# Design review: a minibinder for a YdhG-like protein

The starting design was a helical minibinder of 70 residues, modelled against a YdhG-like domain-containing protein from Actinomycetota.

Target sequence: MQAYIAAMPDWKSGVGRRLDALIERTVPGVRKAVKWNSPLYGGEGEGWFLGIHCFKRYVKLAFFRGTSLDPMPPGESRSNDTRYFHIHEGDDLDERQLADWVRQASQLPGERM

Starting binder: DDEEFNAFLYKFYDYLEKKGFPRLARKLKRFLEANRRITEDDFARFLEEVDEADDGDGQVIFFRFLRKNQ

A model of the two together, with the target as the first chain:
Amino acid sequence: MQAYIAAMPDWKSGVGRRLDALIERTVPGVRKAVKWNSPLYGGEGEGWFLGIHCFKRYVKLAFFRGTSLDPMPPGESRSNDTRYFHIHEGDDLDERQLADWVRQASQLPGERM
Amino acid sequence: DDEEFNAFLYKFYDYLEKKGFPRLARKLKRFLEANRRITEDDFARFLEEVDEADDGDGQVIFFRFLRKNQ
Repeated sequence: MQAYIAAMPDWKSGVGRRLDALIERTVPGVRKAVKWNSPLYGGEGEGWFLGIHCFKRYVKLAFFRGTSLDPMPPGESRSNDTRYFHIHEGDDLDERQLADWVRQASQLPGERM
Repeated sequence: DDEEFNAFLYKFYDYLEKKGFPRLARKLKRFLEANRRITEDDFARFLEEVDEADDGDGQVIFFRFLRKNQ
């Protein structure tokens, strides 16, 4: 995880560090892995509640049970349950909202792989 | 084993056809035909590029394919 975040290009490494710290604060003992070039966060039990996709122009958060979050993250998926949140360079991160989504997601059944 | 992984990716192609993802299936087929040896890193980058271009769900679809085939 930390090596992946450090290797994230440009402004994305800073976003990755902020997100990782926020997730650790929100879900103490959170499980972390990098699979298929994607950071993954999991609660207790099996599966993952959040994925991070690092793209050229933006960072995309995938909440795998996003349709069960209140409010739902705005990024619509063409698959059933996933919702996305997009972070662009210079965005002002609403960390309260992000932490609330992370907390809720961590309490739901994870996406198993 | 690159041979096993390439065979596995052809199974993912079949899955995409059956599930009704024809655009992603065509892109994957071109990728598979253009590259005799595909590593996991190569494939991860392929999905990343396709998903960014179309704001697509390729990575999520692949994760669900993995669950059904593991």

The binder sat on the target mainly through helix 3, helix 4 and the loop between them. Its Phe5, Glu40, Phe43, Ala44, Phe62, Phe63 and Leu66 gathered around Trp36, on a target loop. The end of helix 3 lay along target Phe55 and Lys56, and the connecting loop made polar contacts with target Tyr58, Lys60, Ser77, Arg78, Tyr84 and His86. Helix 4 ran past target His53 and Phe64 toward the target's C-terminus.

All structures here were generated by a model, and their effects on binding were calculated rather than measured. Every mutation is in the binder, and each candidate was built on and compared with the baseline, the best design up to that point.

## 1. Phe43Ile, Asp55Ser, Asp57Gln and Gln59Asn

With Phe43Ile, Asp55Ser, Asp57Gln and Gln59Asn, computed binding went down. Binder Asp55 and Asp57 had formed salt bridges with target Lys60 and Arg78, while Phe43 touched target Trp36 and Gln59 hydrogen-bonded to target His53. Removing both loop charges may have hurt, but the model could not place the candidate reliably, and no single mutation can be blamed. The starting design remained the baseline.

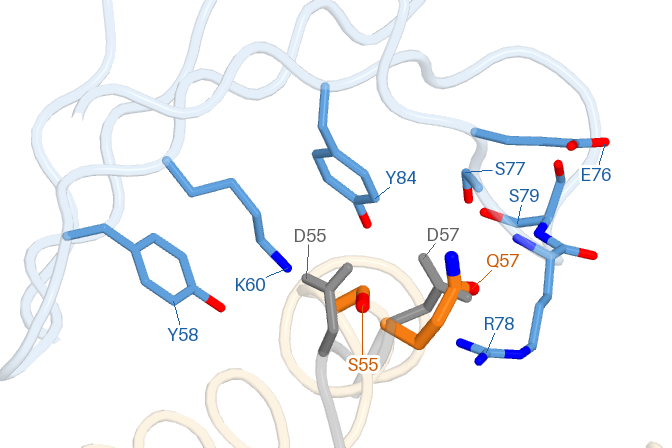
Asp57Gln and Asp55Ser overlaid on the baseline pose near target Lys60, Arg78 and Tyr84, with old side chains gray, new ones orange and target residues blue. Here and below, any dashes link polar atoms that lie close in one sampled model; the description keeps to bonds found in a majority of the models.

## 2. Asp57Glu and Gln59Thr

Asp57Glu with Gln59Thr made the design less likely to bind, by the model, and was dropped. Glutamate kept the charge of binder Asp57 but extended it, perhaps too far for the hydrogen bonds to target Ser77 and Tyr84. Threonine shortened the side chain facing target His53. The pose was too uncertain to separate these explanations.

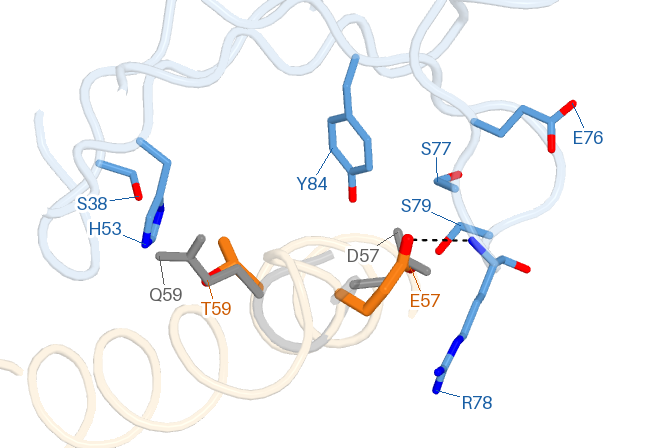
Asp57Glu and Gln59Thr beside target His53, Ser77, Arg78 and Tyr84.

## 3. Phe5Tyr, Gly56Tyr and Val60Leu

The combination of Phe5Tyr, Gly56Tyr and Val60Leu was computed to be unfavorable and was set aside. Binder Phe5 had touched target Trp36, Gly56 had bonded through its backbone to target Lys60, and Val60 had rested against target Thr82 and Tyr84. All the replacements were larger, so crowding is plausible, though no dependable complex emerged to show it.

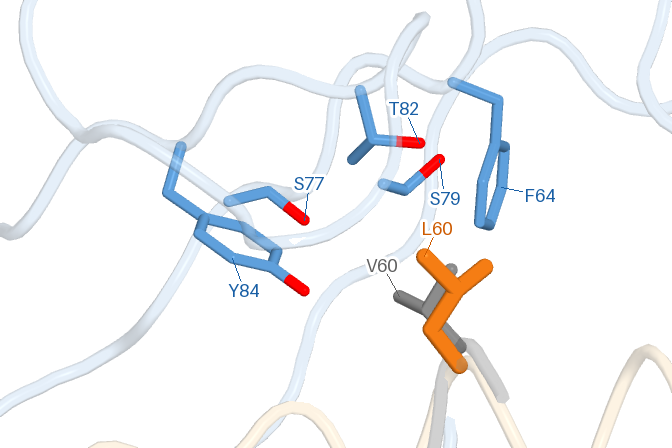
Val60Leu among target Phe64, Thr82 and Tyr84.

## 4. Phe63Tyr

Phe63Tyr sent computed binding up and became the baseline. The ring, on helix 4, stayed against target Phe64 and Met113 but lost contact with target Trp36. Binder Gln70 also gained a hydrogen bond to the backbone of target Met113. The added hydroxyl showed no partner here, so the contacts explain the gain only in part.

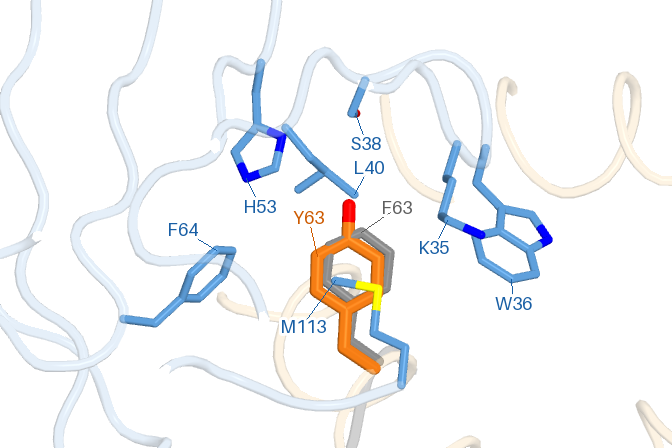
Phe63Tyr among target Trp36, His53, Phe64 and Met113.

## 5. Glu52Ile and Leu66Gly

After Glu52Ile and Leu66Gly, computed binding fell sharply, and neither was kept. Binder Glu52 had hydrogen-bonded to the backbone of target Lys56 and Arg57, which an isoleucine side chain cannot do. Glycine removed the side chain that Leu66 laid against target Trp36 and may also have loosened helix 4. Either could account for the loss of a credible pose.

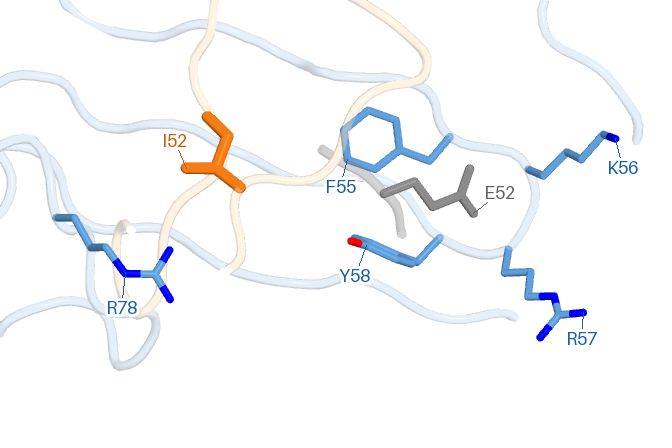
Glu52Ile overlaid on the baseline pose near target Phe55, Lys56 and Arg57.

## 6. Glu52Phe and Asp57Tyr

Glu52Phe together with Asp57Tyr was computed to be strongly unfavorable, leaving the baseline unchanged. Both put aromatic rings where binder carboxylates had accepted hydrogen bonds, from the backbone of target Lys56 and Arg57 in one case and from target Ser77, Arg78 and Tyr84 in the other. The model found no convincing placement.

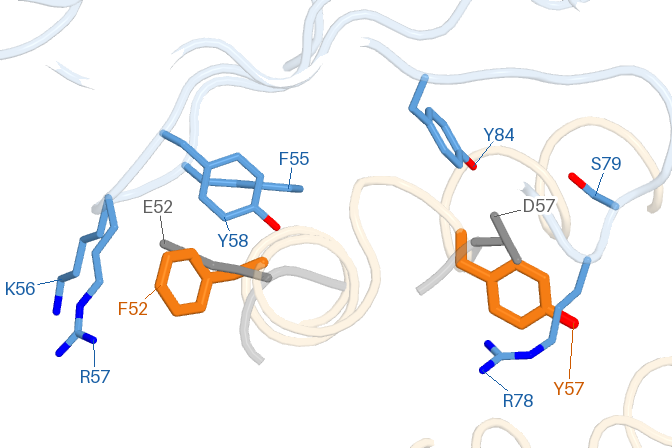
Asp57Tyr and Glu52Phe overlaid on the baseline pose near target Phe55, Lys56, Arg78 and Tyr84.

## 7. Glu52Tyr

Glu52Tyr alone left the design much less likely to bind, by the model, and was discarded. Binder Glu52 had touched target Phe55 and Tyr58, yet offering these rings an aromatic partner yielded no reliable complex. The site probably needs a compact acceptor for the neighboring target backbone more than it needs hydrophobic surface.

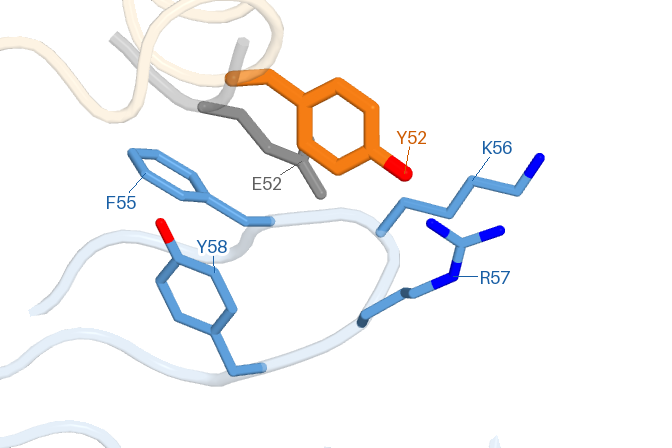
Glu52Tyr beside target Phe55, Lys56, Arg57 and Tyr58.

## 8. Asp57Tyr

With only Asp57Tyr, computed binding again dropped steeply, and the baseline stood. Binder Asp57 had fitted against target Ser77 and Tyr84, bonding to both and to the backbone of target Arg78. The pose became uncertain with tyrosine, suggesting that this polar niche suits a small carboxylate better than a bulky ring.

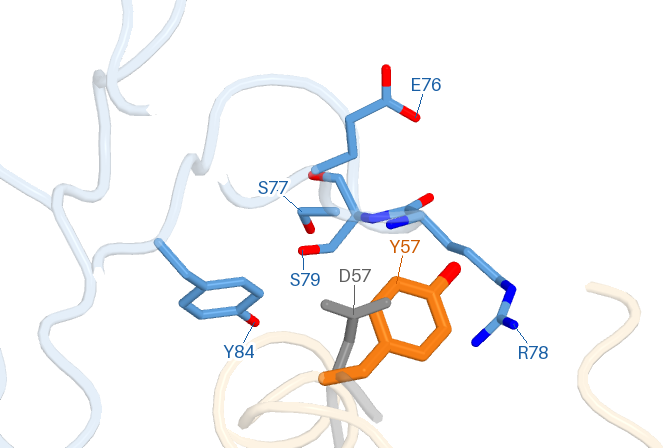
Asp57Tyr overlaid on the baseline pose near target Ser77, Arg78 and Tyr84.

## 9. Glu52Asp

Glu52Asp was computed to be favorable and was carried forward. The shorter acid kept contact with target Phe55 and Lys56, including the bond to the latter's backbone, but let go of target Arg57 and Tyr58. Binder Asp51 now reached target Phe55, Asp55 bonded to target Tyr58, and Leu66 met target Met113, while Val60 left target Phe64. Keeping the carboxylate on a shorter stalk may have let helix 3 settle closer.

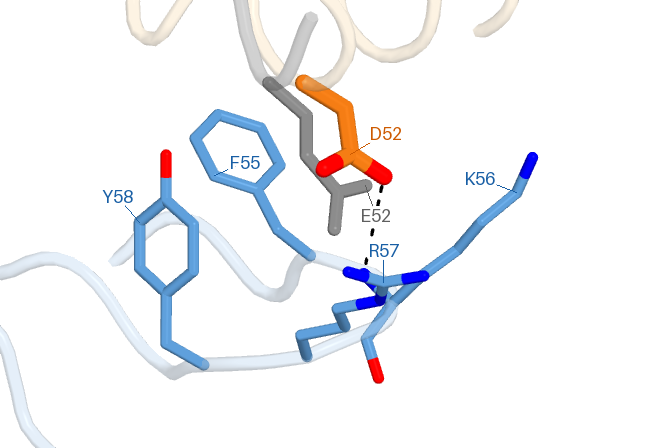
Glu52Asp beside target Phe55, Lys56, Arg57 and Tyr58.

## 10. Phe5Arg, Glu40Lys and Glu48Leu

Computed binding went down with Phe5Arg, Glu40Lys and Glu48Leu, so the baseline was retained. Binder Arg5 lost the contact phenylalanine had made with target Trp36, although Lys40 still touched that ring. Leu48 traded a hydrogen bond to target Asn37 for contact with target Phe55, and Leu66 drifted from target Met113. Thinner hydrophobic cover is one possible cause, and added positive charge facing a lysine- and arginine-rich surface is another.

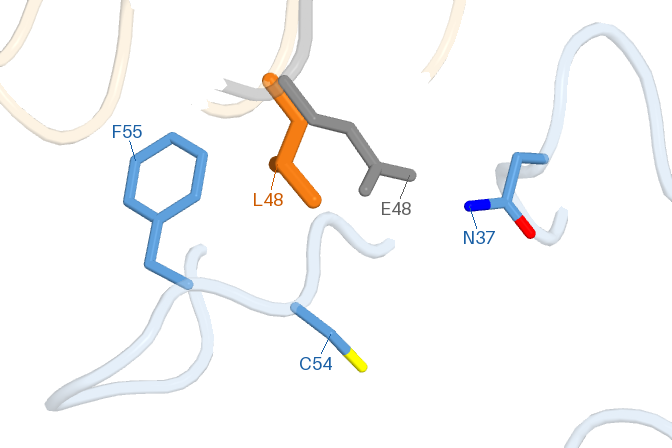
Glu48Leu near target Asn37, Cys54 and Phe55.

## 11. Phe21Ile and Arg64Leu

The design carrying Phe21Ile and Arg64Leu was far less likely to bind, by the model, and went no further. Binder Phe21, in a loop, had leaned on target Ser79. Binder Arg64 had formed a salt bridge with target Glu111, despite lying near positively charged target Arg65. Leucine removed the repulsion but also the bridge, which may have mattered more. With paired mutations and an unresolved pose, that remains an inference.

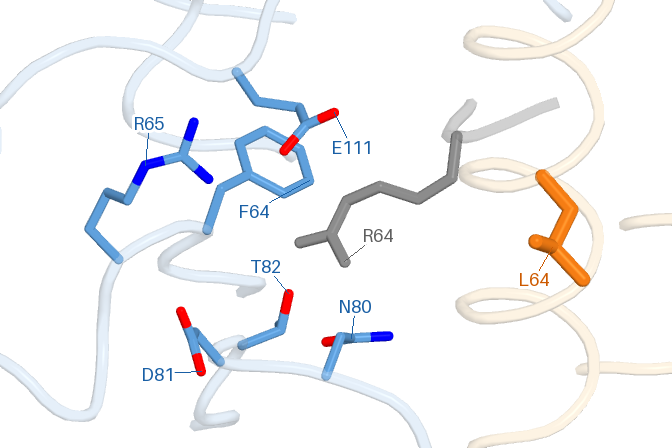
Arg64Leu overlaid on the baseline pose near target Arg65, Asn80, Asp81 and Glu111.

## 12. Glu48Gln and Gln59Arg

Glu48Gln and Gln59Arg left computed binding essentially level, and the baseline did not change. Binder Gln48 kept the bond to target Asn37 and added contacts with target Phe55 and the backbone of target Cys54. Arg59 exchanged hydrogen bonds to target Ser38 and His53 for one to the backbone of target Trp36. Binder Tyr63 gained contact with that tryptophan, while Arg64 sat less closely against target Glu111. Gains and losses apparently balanced.

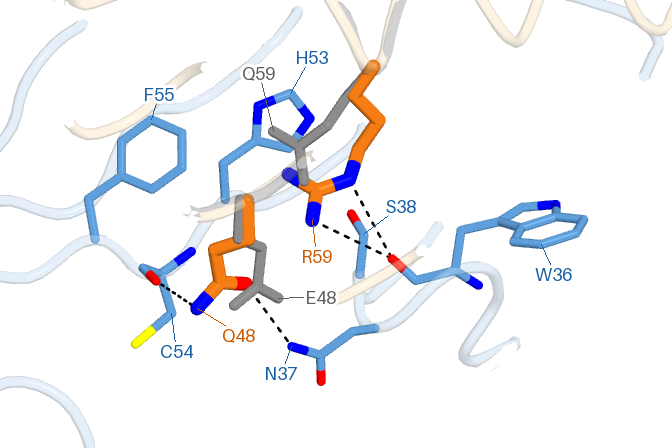
Gln59Arg and Glu48Gln near target Trp36, Asn37, His53 and Phe55.

## 13. Phe5His, Glu48Lys, Asp51Glu and Asp52Asn

Taken together, Phe5His, Glu48Lys, Asp51Glu and Asp52Asn were computed to be very unfavorable and were rejected. They made a neighbor of target Trp36 more polar and stripped negative charge from the stretch of helix 3 facing target Asn37, Phe55 and Lys56. Asparagine may be a poorer partner than binder Asp52 for the target backbone, but the model gave no trustworthy arrangement, and the mutations were not separated.

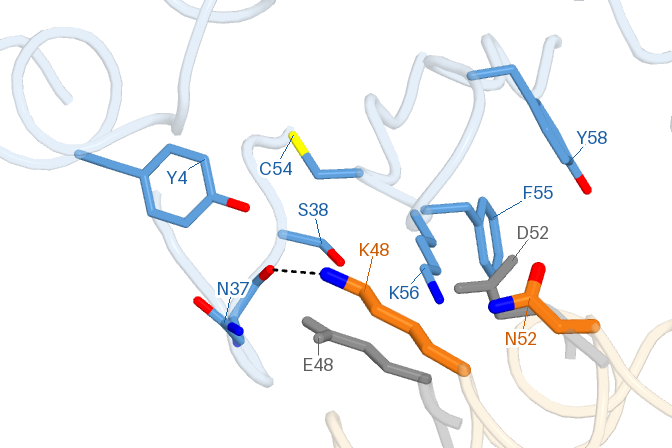
Glu48Lys and Asp52Asn near target Asn37, Phe55 and Lys56.

## 14. Asp55Glu and Leu66Lys

Asp55Glu with Leu66Lys drove computed binding far down, and both were abandoned. Binder Asp55 had engaged target Tyr58, Lys60 and His86, and a longer acid may not have fitted there. Lysine put a charge where binder Leu66 had lain against target Trp36 and Met113, probably a costly change in a hydrophobic spot. No clear pose survived to decide between them.

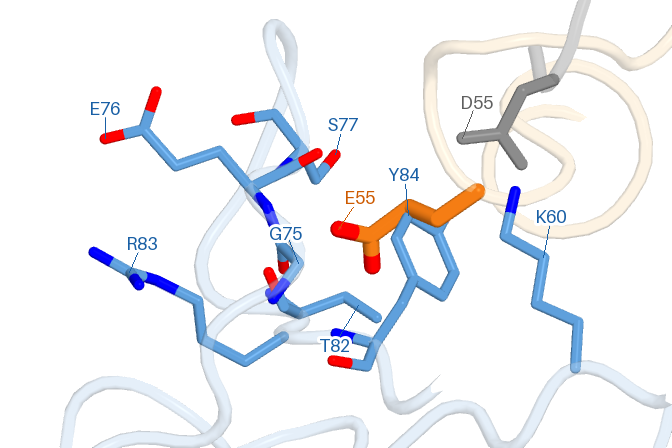
Asp55Glu overlaid on the baseline pose near target Lys60, Ser77 and Tyr84.

## 15. Glu40Gln, Glu48Met, Gln59Ile and Arg64Lys

Glu40Gln, Glu48Met, Gln59Ile and Arg64Lys made the design more likely to bind, by the model, and all entered the baseline. Binder Met48 and Ile59 gave up hydrogen bonds and lay against target His53 and Phe55, with Met48 also touching target Cys54. Gln40 stayed on target Trp36, which Tyr63 rejoined, and Lys64 preserved the salt bridge to target Glu111. Binder contacts with target Ser79 and the Asp57 bond to target Ser77 were lost. Nonpolar cover over the target's rings may explain the gain, though no mutation was isolated.

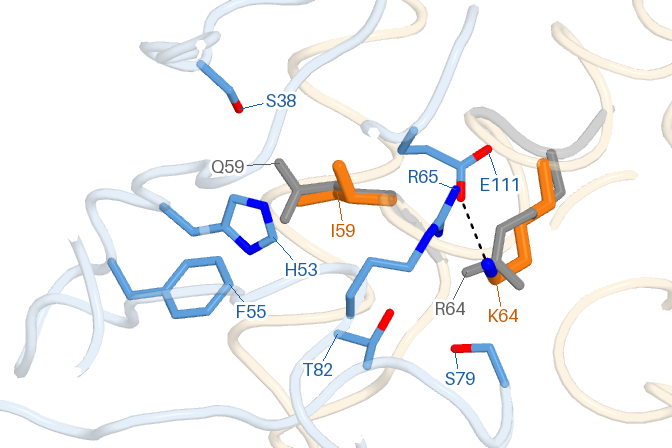
Arg64Lys and Gln59Ile near target His53, Phe55, Arg65 and Glu111.

## 16. Phe8Leu, Asp55Gly and Arg67Thr

Computed binding rose with Phe8Leu, Asp55Gly and Arg67Thr, which were adopted together. Binder position 8 made no lasting target contact in either form, and Gly55 surrendered the interactions with target Tyr58, Lys60 and His86, showing that they were dispensable in this setting. Thr67 removed a positive charge near target Arg65 and hydrogen-bonded to target Glu111 and the backbone of target Met113, a plausible source of the gain.

Elsewhere, binder Tyr63 bonded to target His53, and Asp57 and Lys64 gained salt bridges to target Arg78 and Asp81, respectively. Binder Met48 slipped off target His53, and Asp57 moved away from target Ser77.

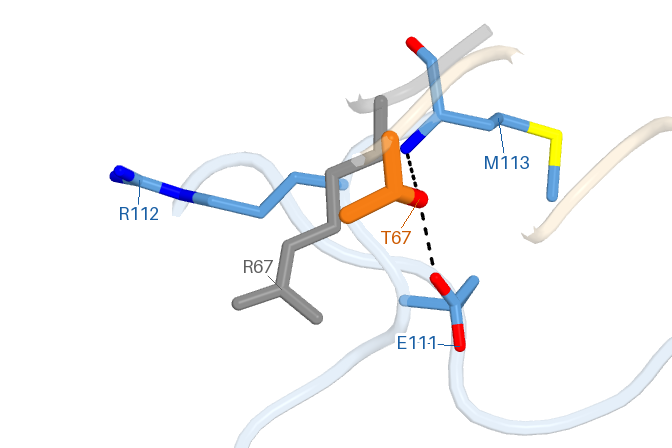
Arg67Thr beside target Glu111, Arg112 and Met113.

## 17. Lys18Ala and Phe43Ile

The pair Lys18Ala and Phe43Ile was computed to be favorable and joined the baseline. Binder position 18 stayed clear of the target. Phe43 had by now only grazed target Trp36, whereas Ile43 sat against it. Binder Phe21, Met48 and Asp57 recovered contacts with target Ser79, His53 and Ser77, respectively, although Asp57 lost target Arg78 and Ile59 lost target Phe55. A closer fit at the tryptophan may have helped, but an indirect effect of Ala18 cannot be excluded. Phe43Ile had also been in candidate 1, so that setback need not have come from it.

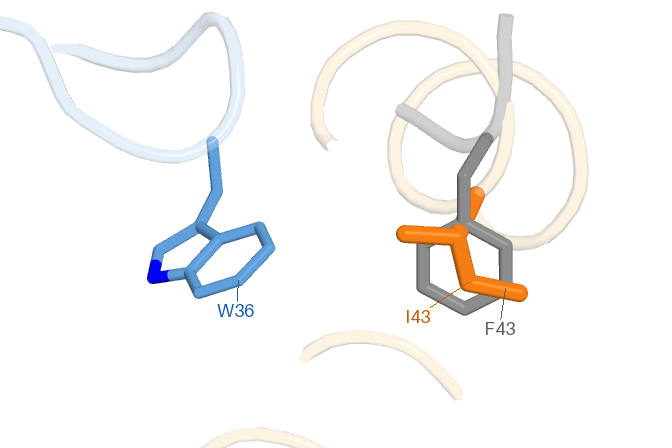
Phe43Ile beside target Trp36.

## 18. Tyr63His

Tyr63His was computed to be highly unfavorable and was not kept. Binder Tyr63 had touched target Trp36, His53, Phe64 and Met113 and hydrogen-bonded to the histidine. A smaller, more polar ring probably could not fill that space, and the model no longer settled on a pose.

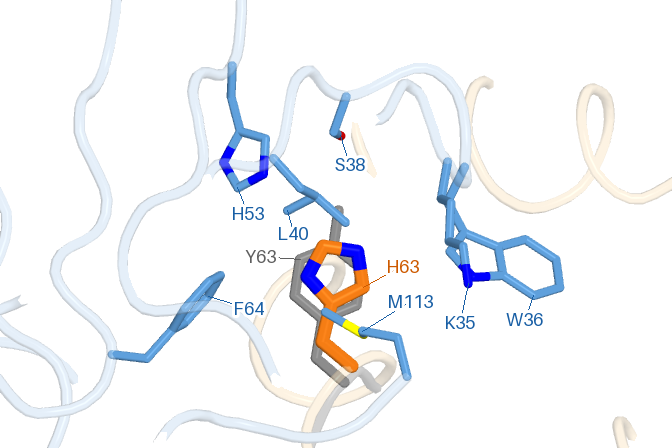
Tyr63His among target Trp36, His53, Phe64 and Met113.

## The final design

Candidate 17 was the best overall, with a confidently modelled interface and predicted binding far above that of the start.

Final binder: DDEEFNALLYKFYDYLEAKGFPRLARKLKRFLEANRRITQDDIARFLMEVDDADGGDGIVIFYKFLTKNQ

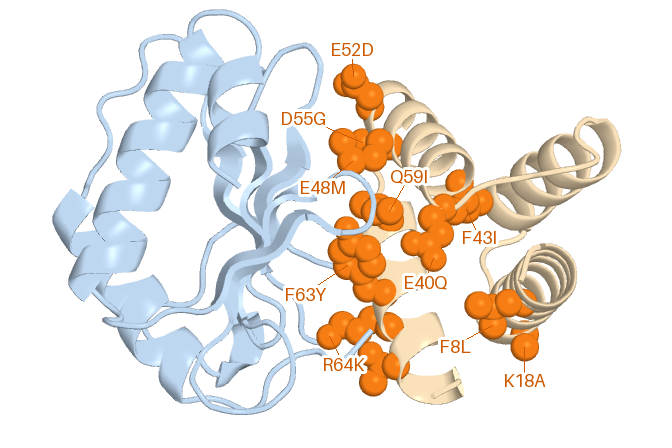
The whole final complex, with the target pale blue, the binder pale orange and side chains that differ from the start as orange spheres.

## What the target wants

The predictions favor a largely hydrophobic cradle for target Trp36, formed by binder Phe5, Gln40, Ile43, Ala44, Phe62, Tyr63 and Leu66. Position 63 needs a large aromatic ring, with tyrosine preferred to phenylalanine and histidine strongly disfavored. Nonpolar Met48 and Ile59 appear to suit the patch at target His53 and Phe55, though they arrived as part of a group.

Short acids are favored at binder positions 52 and 57, facing the backbone of target Lys56 and the hydroxyls of target Ser77 and Tyr84. Tyrosine at either position was enough to cut computed binding sharply, whereas the acid at position 55 could be given up. Near the target's C-terminus, the model favors a positive residue at binder position 64 for target Asp81 and Glu111, and a small, neutral hydrogen-bonding residue at position 67.

On the weaker evidence of combined mutations, the predictions also argue against enlarging binder Gly56 or Val60, putting polar residues at position 5, replacing Leu66 with glycine or lysine, and removing the charge at position 64.